User: The target is a MoaD/ThiS family protein from an alphaproteobacterium, possibly just one domain of it. The chosen site is awkward: greasy side chains sit among charges of both signs, so a binder must bury the first without leaving the second unpaired. Here are the two sequences to work from.

Target: MLHIRYFASLRDQMGRTEESLETTASTPKALIAELQARDRQAELLGEPFVRIIINDEIAELESPLSPGDTVAFCPPFSGG
Starting binder: SRAARRAAHARRLRRRANQLLRDSERAGVDPDRIKRLRKFVRGGTTVENAGLALMMVEDTLERHRRAQQ

In silico complex, binder last:
């Protein structure tokens, strides 16, 4: 089970602030692909510059995920 | 210079994030979460990462306050 959080404008674009997902995805890349297969609104998560945070630390598309992790998706900060 | 202005901007964002962290402590946010967020803010030396840290702290406090209703 992963806990997924959507930050800032992604909350409105996804239509929810968070969700939990039972999944075997072991990286954010696999997680995003799984979300996109199940929800058309998740296409936004594949956009360049979407930032990935795992357990309050900056992460990458290939970072390891473990059961119980919290994965946050954040839009780029606009600088102002 | 542009580099100096960006560094000053990142510092302003970090200061704001730290202020919200203190607000979050006073509001009763989980101390372990506060420790992780403070580490994240300290590491946010670019405008982009400082802004990300600010967003994370803002969201954490907002979700905490909603849960208290």
């Amino acid at each position: 089970m992963l806990h997924i959080r959507y930050f800032a404008s992604l909350r409105d674009q996804m239509g929810r602030t968070e969700e939990s997902l039972e999944t075997t995805a072991s990286t954010p890349k696999a997680l995003i692909a799984e979300l996109q297969a199940r929800d058309r609104q998740a296409e936004l998560l594949g956009e360049p510059f979407v930032r990935i945070i795992i357990n309050d630390e900056i992460a990458e598309l290939e970072s390891p995920l473990s059961p119980g992790d919290t994965v946050a998706f954040c839009p780029p900060f606009s600088g102002g | 210079s542009r580099a100096a202005r960006r560094a000053a901007h990142a510092r302003r964002l970090r200061r704001r994030a730290n202020q919200l962290l203190r607000d979050s402590e006073r509001a009763g946010v989980d101390p372990d979460r506060i420790k992780r967020l403070r580490k994240f803010v300290r590491g946010g030396t670019t405008v982009e990462n400082a802004g990300l840290a600010l967003m994370m702290v803002e969201d954490t406090l907002e979700r905490h306050r909603r849960a208290q209703q």

What does the site look like up close?

Expert: On the target, F7, I53, I58, C74, P75, P76 and F77 offer greasy surface. Around them lie positive R5, R11 and R51 and negative E18, D56 and E57. The binder is a 69-residue bundle of three helices. Nobody has measured binding here: the structures and the effects are both output from a prediction model. For the starting binder, that model gives no placement on the target worth trusting, so its early contacts can't be described.

User: Take a first mutant, on helix 2 of the binder: R36K with L37I. What do the old residues do?

Expert: Their contacts are unknown, since the parent lacks a reliable placement. Both swaps are conservative: one keeps a positive charge, the other a greasy side chain. Predicted binding is unchanged, so neither swap is kept. In the model, K36 only just reaches the target's N55, D56 and E57, and I37 has no lasting contact. Such similar chemistry probably gives little reason for a shift.

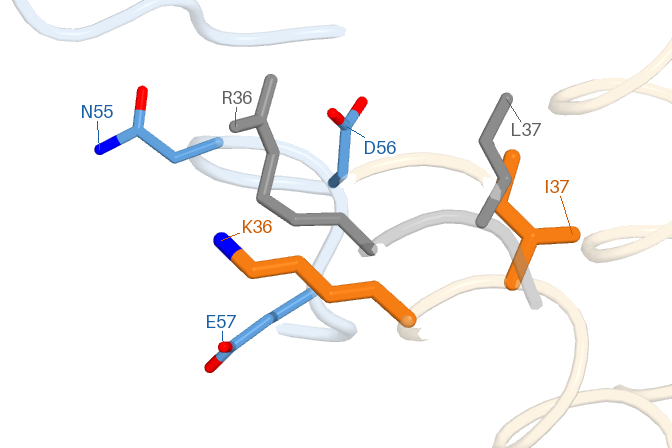
Close-up of R36K and L37I beside the target's N55, D56 and E57, with old side chains gray, new ones orange and target residues blue. These views use one predicted model apiece and draw its polar contacts as dashes; a bond that most other predictions lack is treated as absent in the text.

User: Next, helix 3 of the binder, with L52E. That trades a greasy side chain for a negative one.

Expert: The contacts of L52 are again unknown in this parent. Predicted binding is reduced, and L52 stays. The mutant has no dependable placement either, so contacts can't explain the drop. A charge may simply be costly to bury if this position faces greasy surface.

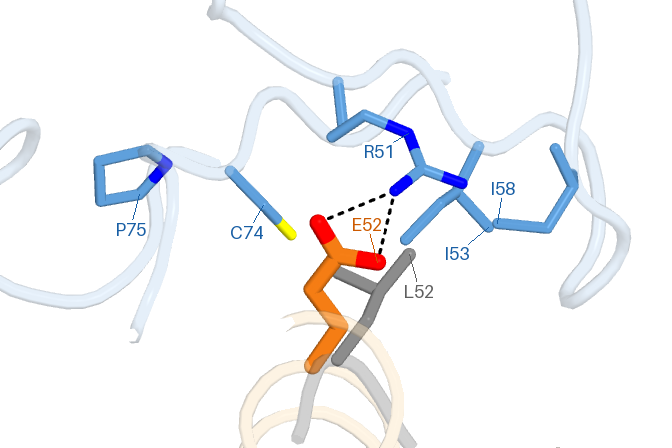
Close-up of L52E, with the target's R51, I53, I58, C74 and P75 drawn.

User: Further along helix 3, what about E62K, which reverses a charge?

Expert: What E62 touches in the parent can't be said with confidence. The predicted effect is negative, so E62 remains. K62 can't be placed reliably, but the site does include positive R11 on the target, and a lysine could be repelled where a glutamate would be attracted. That is an inference from charge, not an observed contact.

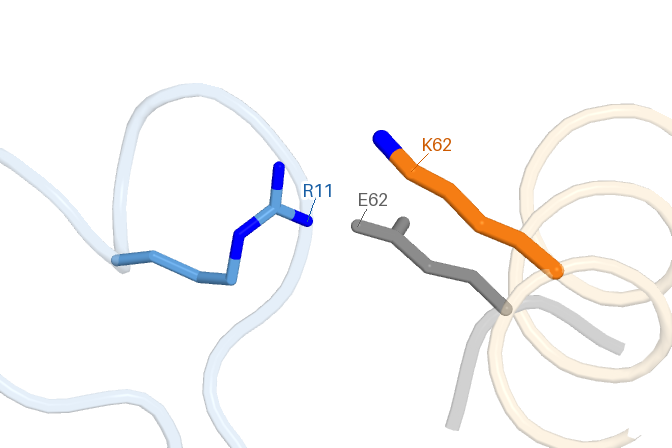
Close-up of E62K, with the target's R11 drawn.

User: Now G51Y, near the start of helix 3. Glycine has no side chain, and tyrosine has a large aromatic one.

Expert: With no side chain, G51 has little to offer a partner, though its exact surroundings in the parent are uncertain. The mutant is expected to be a stronger binder, and Y51 joins the parent. It now rests against the target's C74 and F77. The likely gain is aromatic surface to cover a greasy patch.

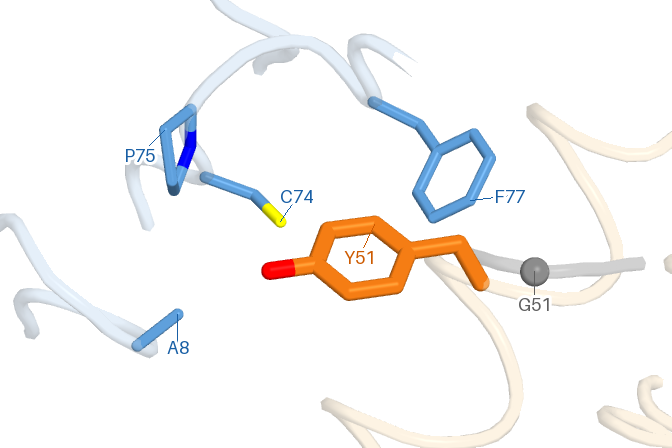
Close-up of G51Y, with the target's A8, C74, P75 and F77 drawn.

User: With Y51 in place, consider D59W on helix 3. What does D59 do?

Expert: D59 forms a salt bridge with the target's R5 and also lies against its F7. Tryptophan offers more greasy surface but no charge. Predicted binding is reduced, and D59 is retained. The model no longer places the binder dependably, so W59 has no contacts to report. Losing the negative partner for R5 is a plausible cause.

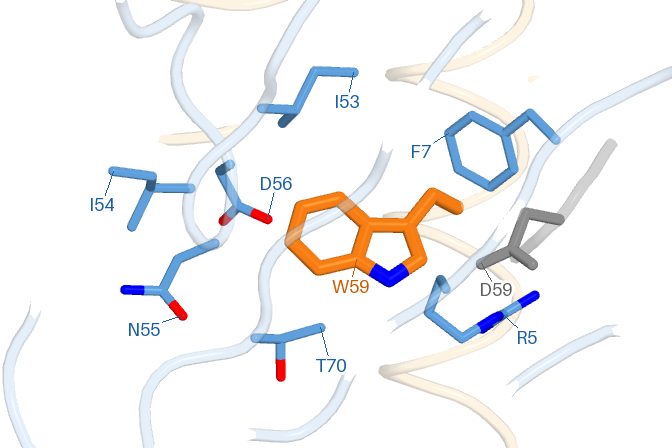
Close-up of D59W, with the target's R5, F7, I53, I54, N55, D56 and T70 drawn.

User: One turn later on the same helix, R63W also puts in a tryptophan. What is R63's role?

Expert: A mixed one. R63 pairs with the target's E18, yet it lies against R5, which carries the same positive charge. The mutant is expected to be a weaker binder, so R63 stays in the parent. No trustworthy placement emerges for W63. The swap removes the repulsion from R5 but also the salt bridge to E18, and a bulky greasy side chain may suit such a charged spot poorly.

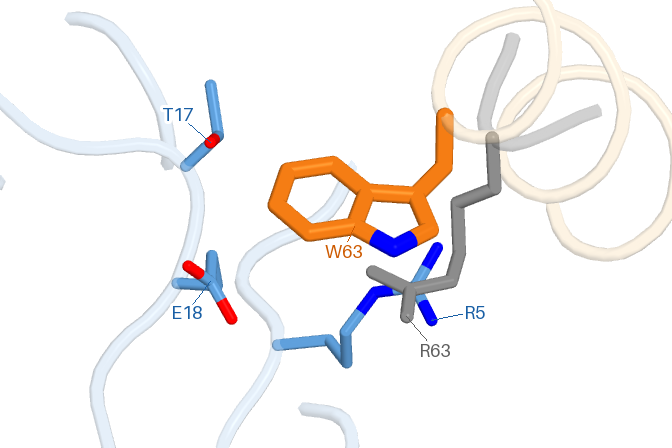
Close-up of R63W, with the target's R5, T17 and E18 drawn.

User: Over to helix 1, with H9E. What does the histidine touch?

Expert: H9 sits against the target's F77. The predicted effect is positive, and the parent now carries E9 as well as Y51. E9 touches F77 too, so the listed contacts don't explain the improvement.

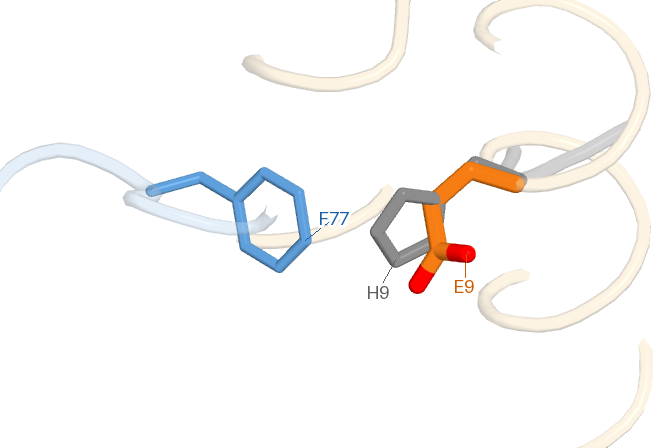
Close-up of H9E beside the target's F77.

User: R12E is another charge reversal, this one on helix 1. Does R12 reach the target?

Expert: Not in any lasting way. Predicted binding is unchanged, and R12 is left as it was. E12 makes no lasting contact either, which fits the flat result. Nearby E9 does lose its contact with F77, without a visible cost in the prediction.

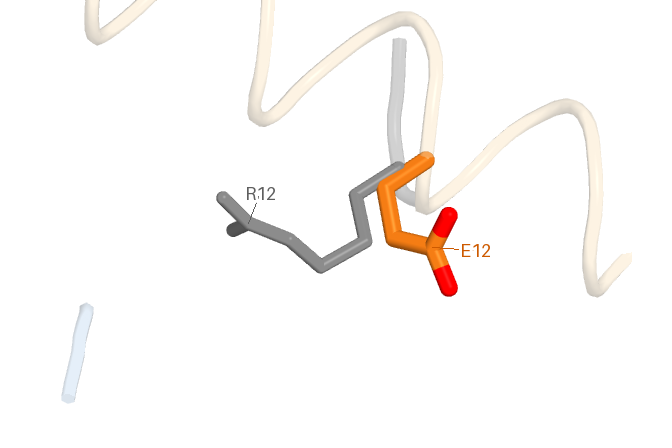
Close-up of R12E, where no target residue is near enough to be drawn.

User: Back to helix 3 for M56V, a shorter greasy side chain in place of a longer one. What does M56 contact?

Expert: M56 lies against the target's I53 and D56. Predicted binding is improved, and V56 enters the parent. V56 keeps I53, gives up the target's D56 and gains F7. Elsewhere, the binder's L37 picks up that D56, while L52 loses I53. A compact greasy side chain probably fits well between F7 and I53.

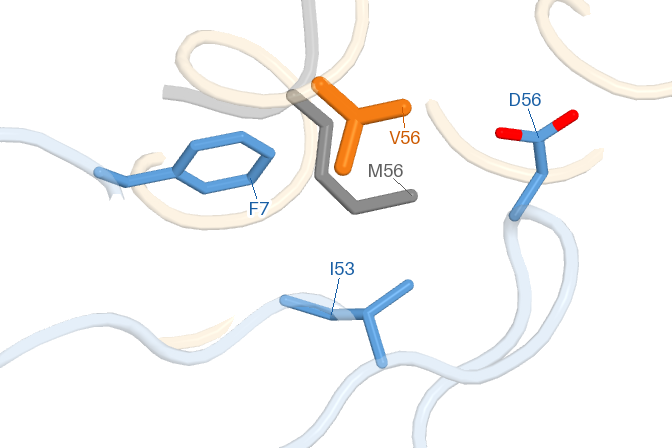
Close-up of M56V, with the target's F7, I53 and D56 drawn.

User: Position 52 again, this time L52S. Now that the parent has a placement, what does L52 touch?

Expert: It rests on the target's R51, I58 and C74. Serine is smaller and polar, so it can cover less. The mutant is expected to be a stronger binder, and S52 is adopted. S52 touches only I53, while the binder's F40 gains contact with E57. Fewer contacts at position 52 don't explain a gain. Perhaps a small, uncharged side chain sits more easily here than bulky leucine or charged glutamate, though L52E was tried in a different parent.

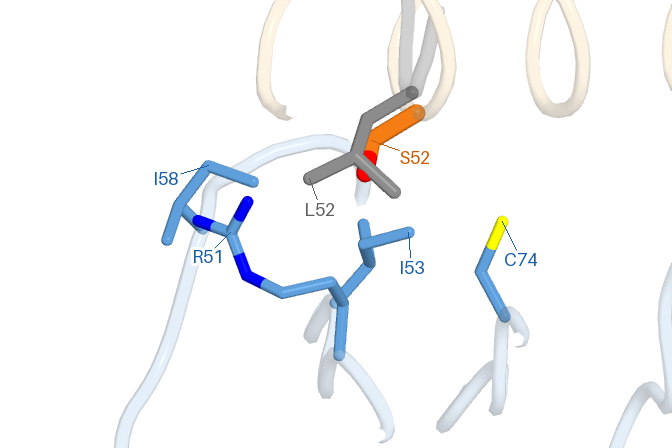
Close-up of L52S, with the target's R51, I53, I58 and C74 drawn.

User: On helix 2, F40Y adds just one hydroxyl group. What surrounds F40?

Expert: F40 lies against the target's I53, D56, E57 and I58, a mixture of greasy and acidic neighbours. Predicted binding is sharply reduced, so F40 stays. Y40 keeps I53, D56 and I58 but loses E57. N49 also loses I58, and S52 loses I53, while V56 gains the target's D56. These modest shifts don't account for so large a drop, and the cause stays open.

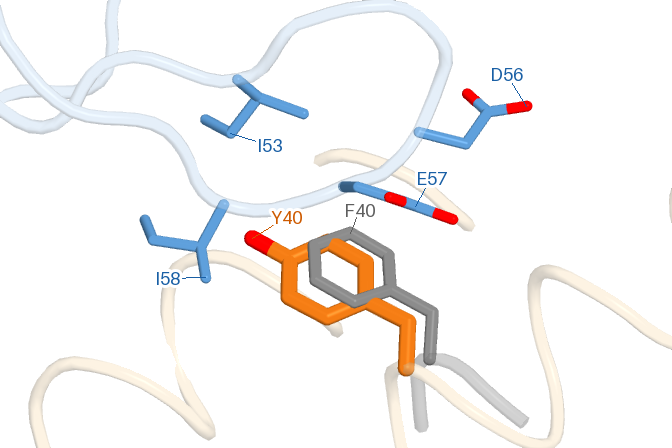
Close-up of F40Y, with the target's I53, D56, E57 and I58 drawn.

User: Another mutant combines three swaps: F40N on helix 2, G44A in the loop before helix 3, and E58R on helix 3. What do the old residues contribute?

Expert: F40 has the four neighbours just described, whereas G44 and E58 have no lasting contact with the target. Predicted binding is improved, and all three swaps go into the parent. N40 hydrogen-bonds to the backbone of the target's D56 and to E57. A44 touches nothing steadily, and R58 lies near the target's R11, a pairing of like charges. E62 now forms a salt bridge with R11, and V56 gains D56, but N49 loses I58 and S52 loses I53. N40's polar contacts suit this acidic edge and may help, but the three swaps can't be credited separately.

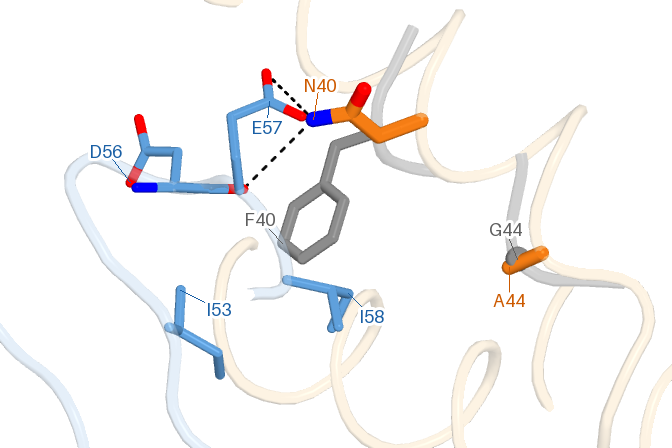
Close-up of the mutant with F40N and G44A, with the target's I53, D56, E57 and I58 drawn.

User: At the start of helix 3, N49G removes a side chain. What is N49 doing?

Expert: It hydrogen-bonds to the target's R51. The predicted effect is negative, and N49 is kept. G49 has no lasting contact, and a new salt bridge between the binder's R66 and the target's E18 doesn't make up the difference. Losing a polar partner for R51 is the likely reason.

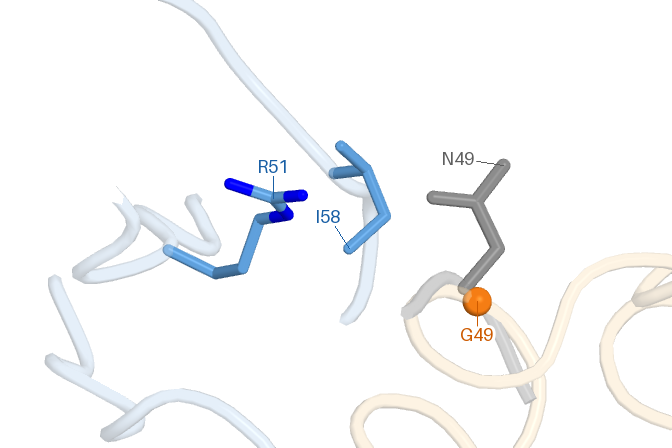
Close-up of N49G, with the target's R51 and I58 drawn.

User: R33M on helix 2 swaps a positive side chain for a greasy one. What does R33 hold?

Expert: R33 forms a salt bridge with the target's D56. The mutant is expected to be a much weaker binder, so R33 remains. M33 makes only marginal contact with D56. L37 also loses D56, and N40 loses its hydrogen bond to E57, while N49 and S52 both gain I58. The greasy gains don't offset the damage, probably because methionine can't answer the charge on D56.

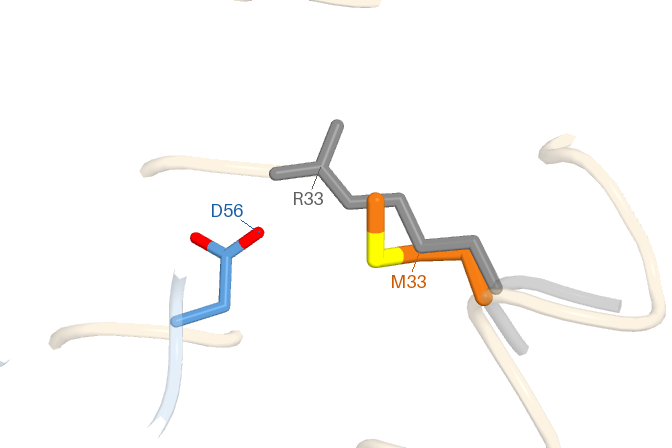
Close-up of R33M beside the target's D56.

User: Returning to position 49, N49D keeps much the same size but adds a negative charge. What is there for it to meet?

Expert: The target's R51, to which N49 still hydrogen-bonds in the parent. Predicted binding is unchanged, and N49 stays. D49 replaces that bond with a salt bridge to the same arginine. Either polar side chain seems able to satisfy R51, whereas glycine cannot.

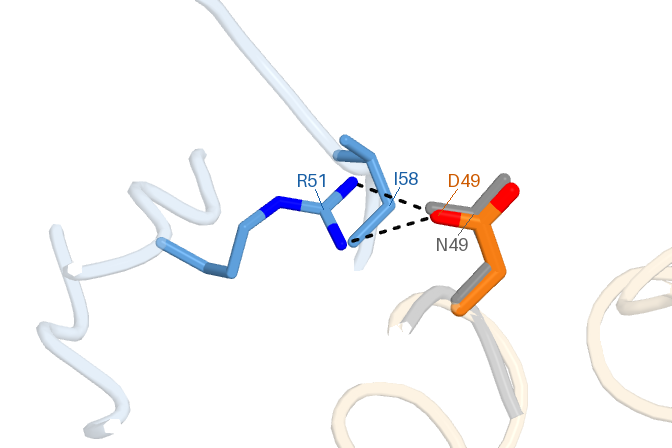
Close-up of N49D, with the target's R51 and I58 drawn.

User: On helix 1, L13Y exchanges a greasy side chain for a larger aromatic one. What is L13 resting on?

Expert: The target's F77. Predicted binding falls steeply, and L13 is retained. Y13 still touches F77, but Y51 loses its contact with P76, and N49 gains I58. Tyrosine's extra bulk may disturb the neighbouring fit, so contact with F77 alone isn't enough.

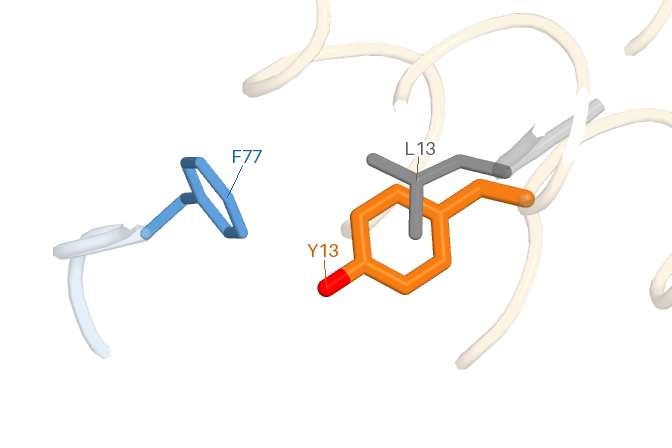
Close-up of L13Y beside the target's F77.

User: Now a pair: I34V on helix 2 and R63Q on helix 3. What do I34 and R63 do in this parent?

Expert: I34 has no lasting contact with the target. R63 still pairs with E18 while crowding the like-charged R5. Predicted binding is improved, and both swaps join the parent. V34 remains without a steady partner. Q63 lies against R5 and gives up the salt bridge to E18, while D59 adds packing against R5, and N49 and S52 both reach I58. Easing the repulsion at R5 may help, but the two swaps aren't separated.

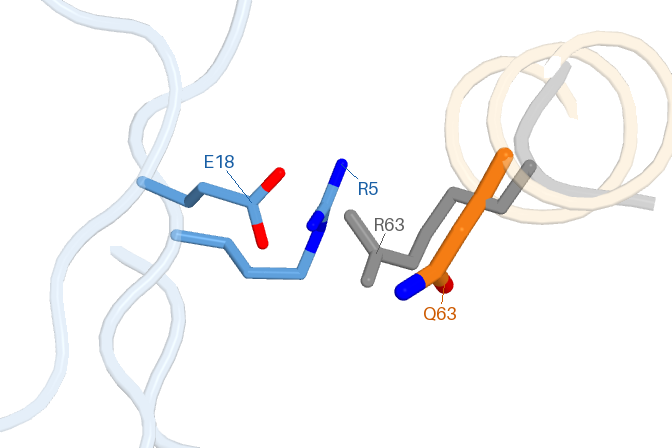
Close-up of R63Q, with the target's R5 and E18 drawn.

User: Position 56 comes up again with V56A, which shortens the side chain further. What does V56 cover now?

Expert: It covers the target's F7, I53 and D56. Predicted binding is greatly reduced, so V56 stays. A56 keeps only F7. N40 loses its hydrogen bond to E57 but still touches it, E48 loses a backbone hydrogen bond to R51, and S52 loses I58. R36 gains contacts at N55 and E57 without rescuing the mutant. Alanine is probably too small to fill the space.

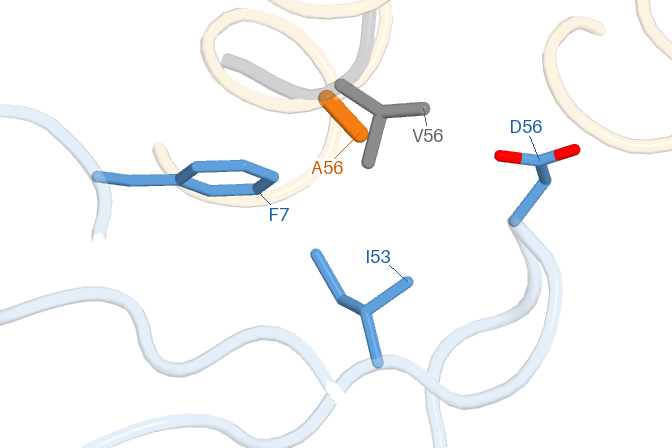
Close-up of V56A, with the target's F7, I53 and D56 drawn.

User: Which design is best overall, then, and what does it teach about this target?

Expert: The best is the parent as it now stands, with H9E, I34V, F40N, G44A, G51Y, L52S, M56V, E58R and R63Q. It is predicted to be a far stronger binder than the start, and its modelled interface is now confident.

Final binder: SRAARRAAEARRLRRRANQLLRDSERAGVDPDRVKRLRKNVRGATTVENAYSALMVVRDTLEQHRRAQQ

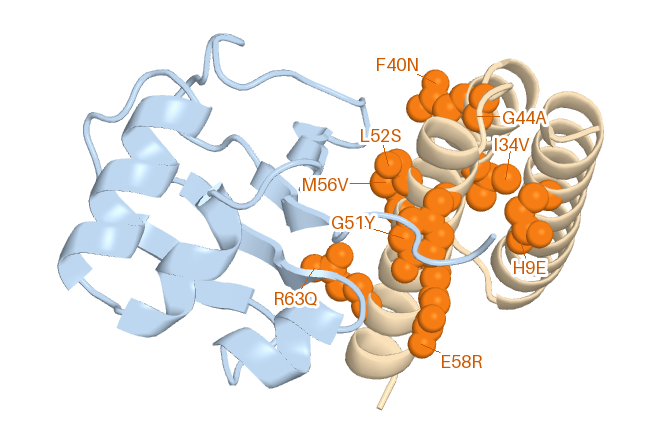
The whole final complex, with the target pale blue, the binder pale orange and the side chains that differ from the start shown as orange spheres.

The predictions favor a binder that treats the greasy and charged parts of this target differently. Around the target's F77, C74 and P76, they favor an aromatic at Y51 and a leucine at L13; tyrosine at position 13 is predicted to be a poor substitute. V47 and M55 also cover greasy surface here, but neither is tested. Against F7 and I53, position 56 wants a mid-sized greasy side chain: valine is predicted to do better than methionine or alanine.

The charges need partners. R33 should stay positive for the target's D56. D59 should stay negative for R5, and E62 is best left negative, with R11 as its partner in the final model. Position 49 needs a polar side chain for R51, and asparagine and aspartate come out level in the predictions. R66 pairs with E18, though it is untested.

Elsewhere the advice is softer. Serine is the best of three predicted choices at position 52, for reasons the contacts leave open. Asparagine at position 40 and glutamine at position 63 look suitable, but both arrived with other swaps. What to avoid is clearer: removing a charged partner, putting tryptophan at position 59 or 63, or assuming that a larger side chain must improve predicted binding. R58 still sits near the like-charged R11, and its own effect remains unknown.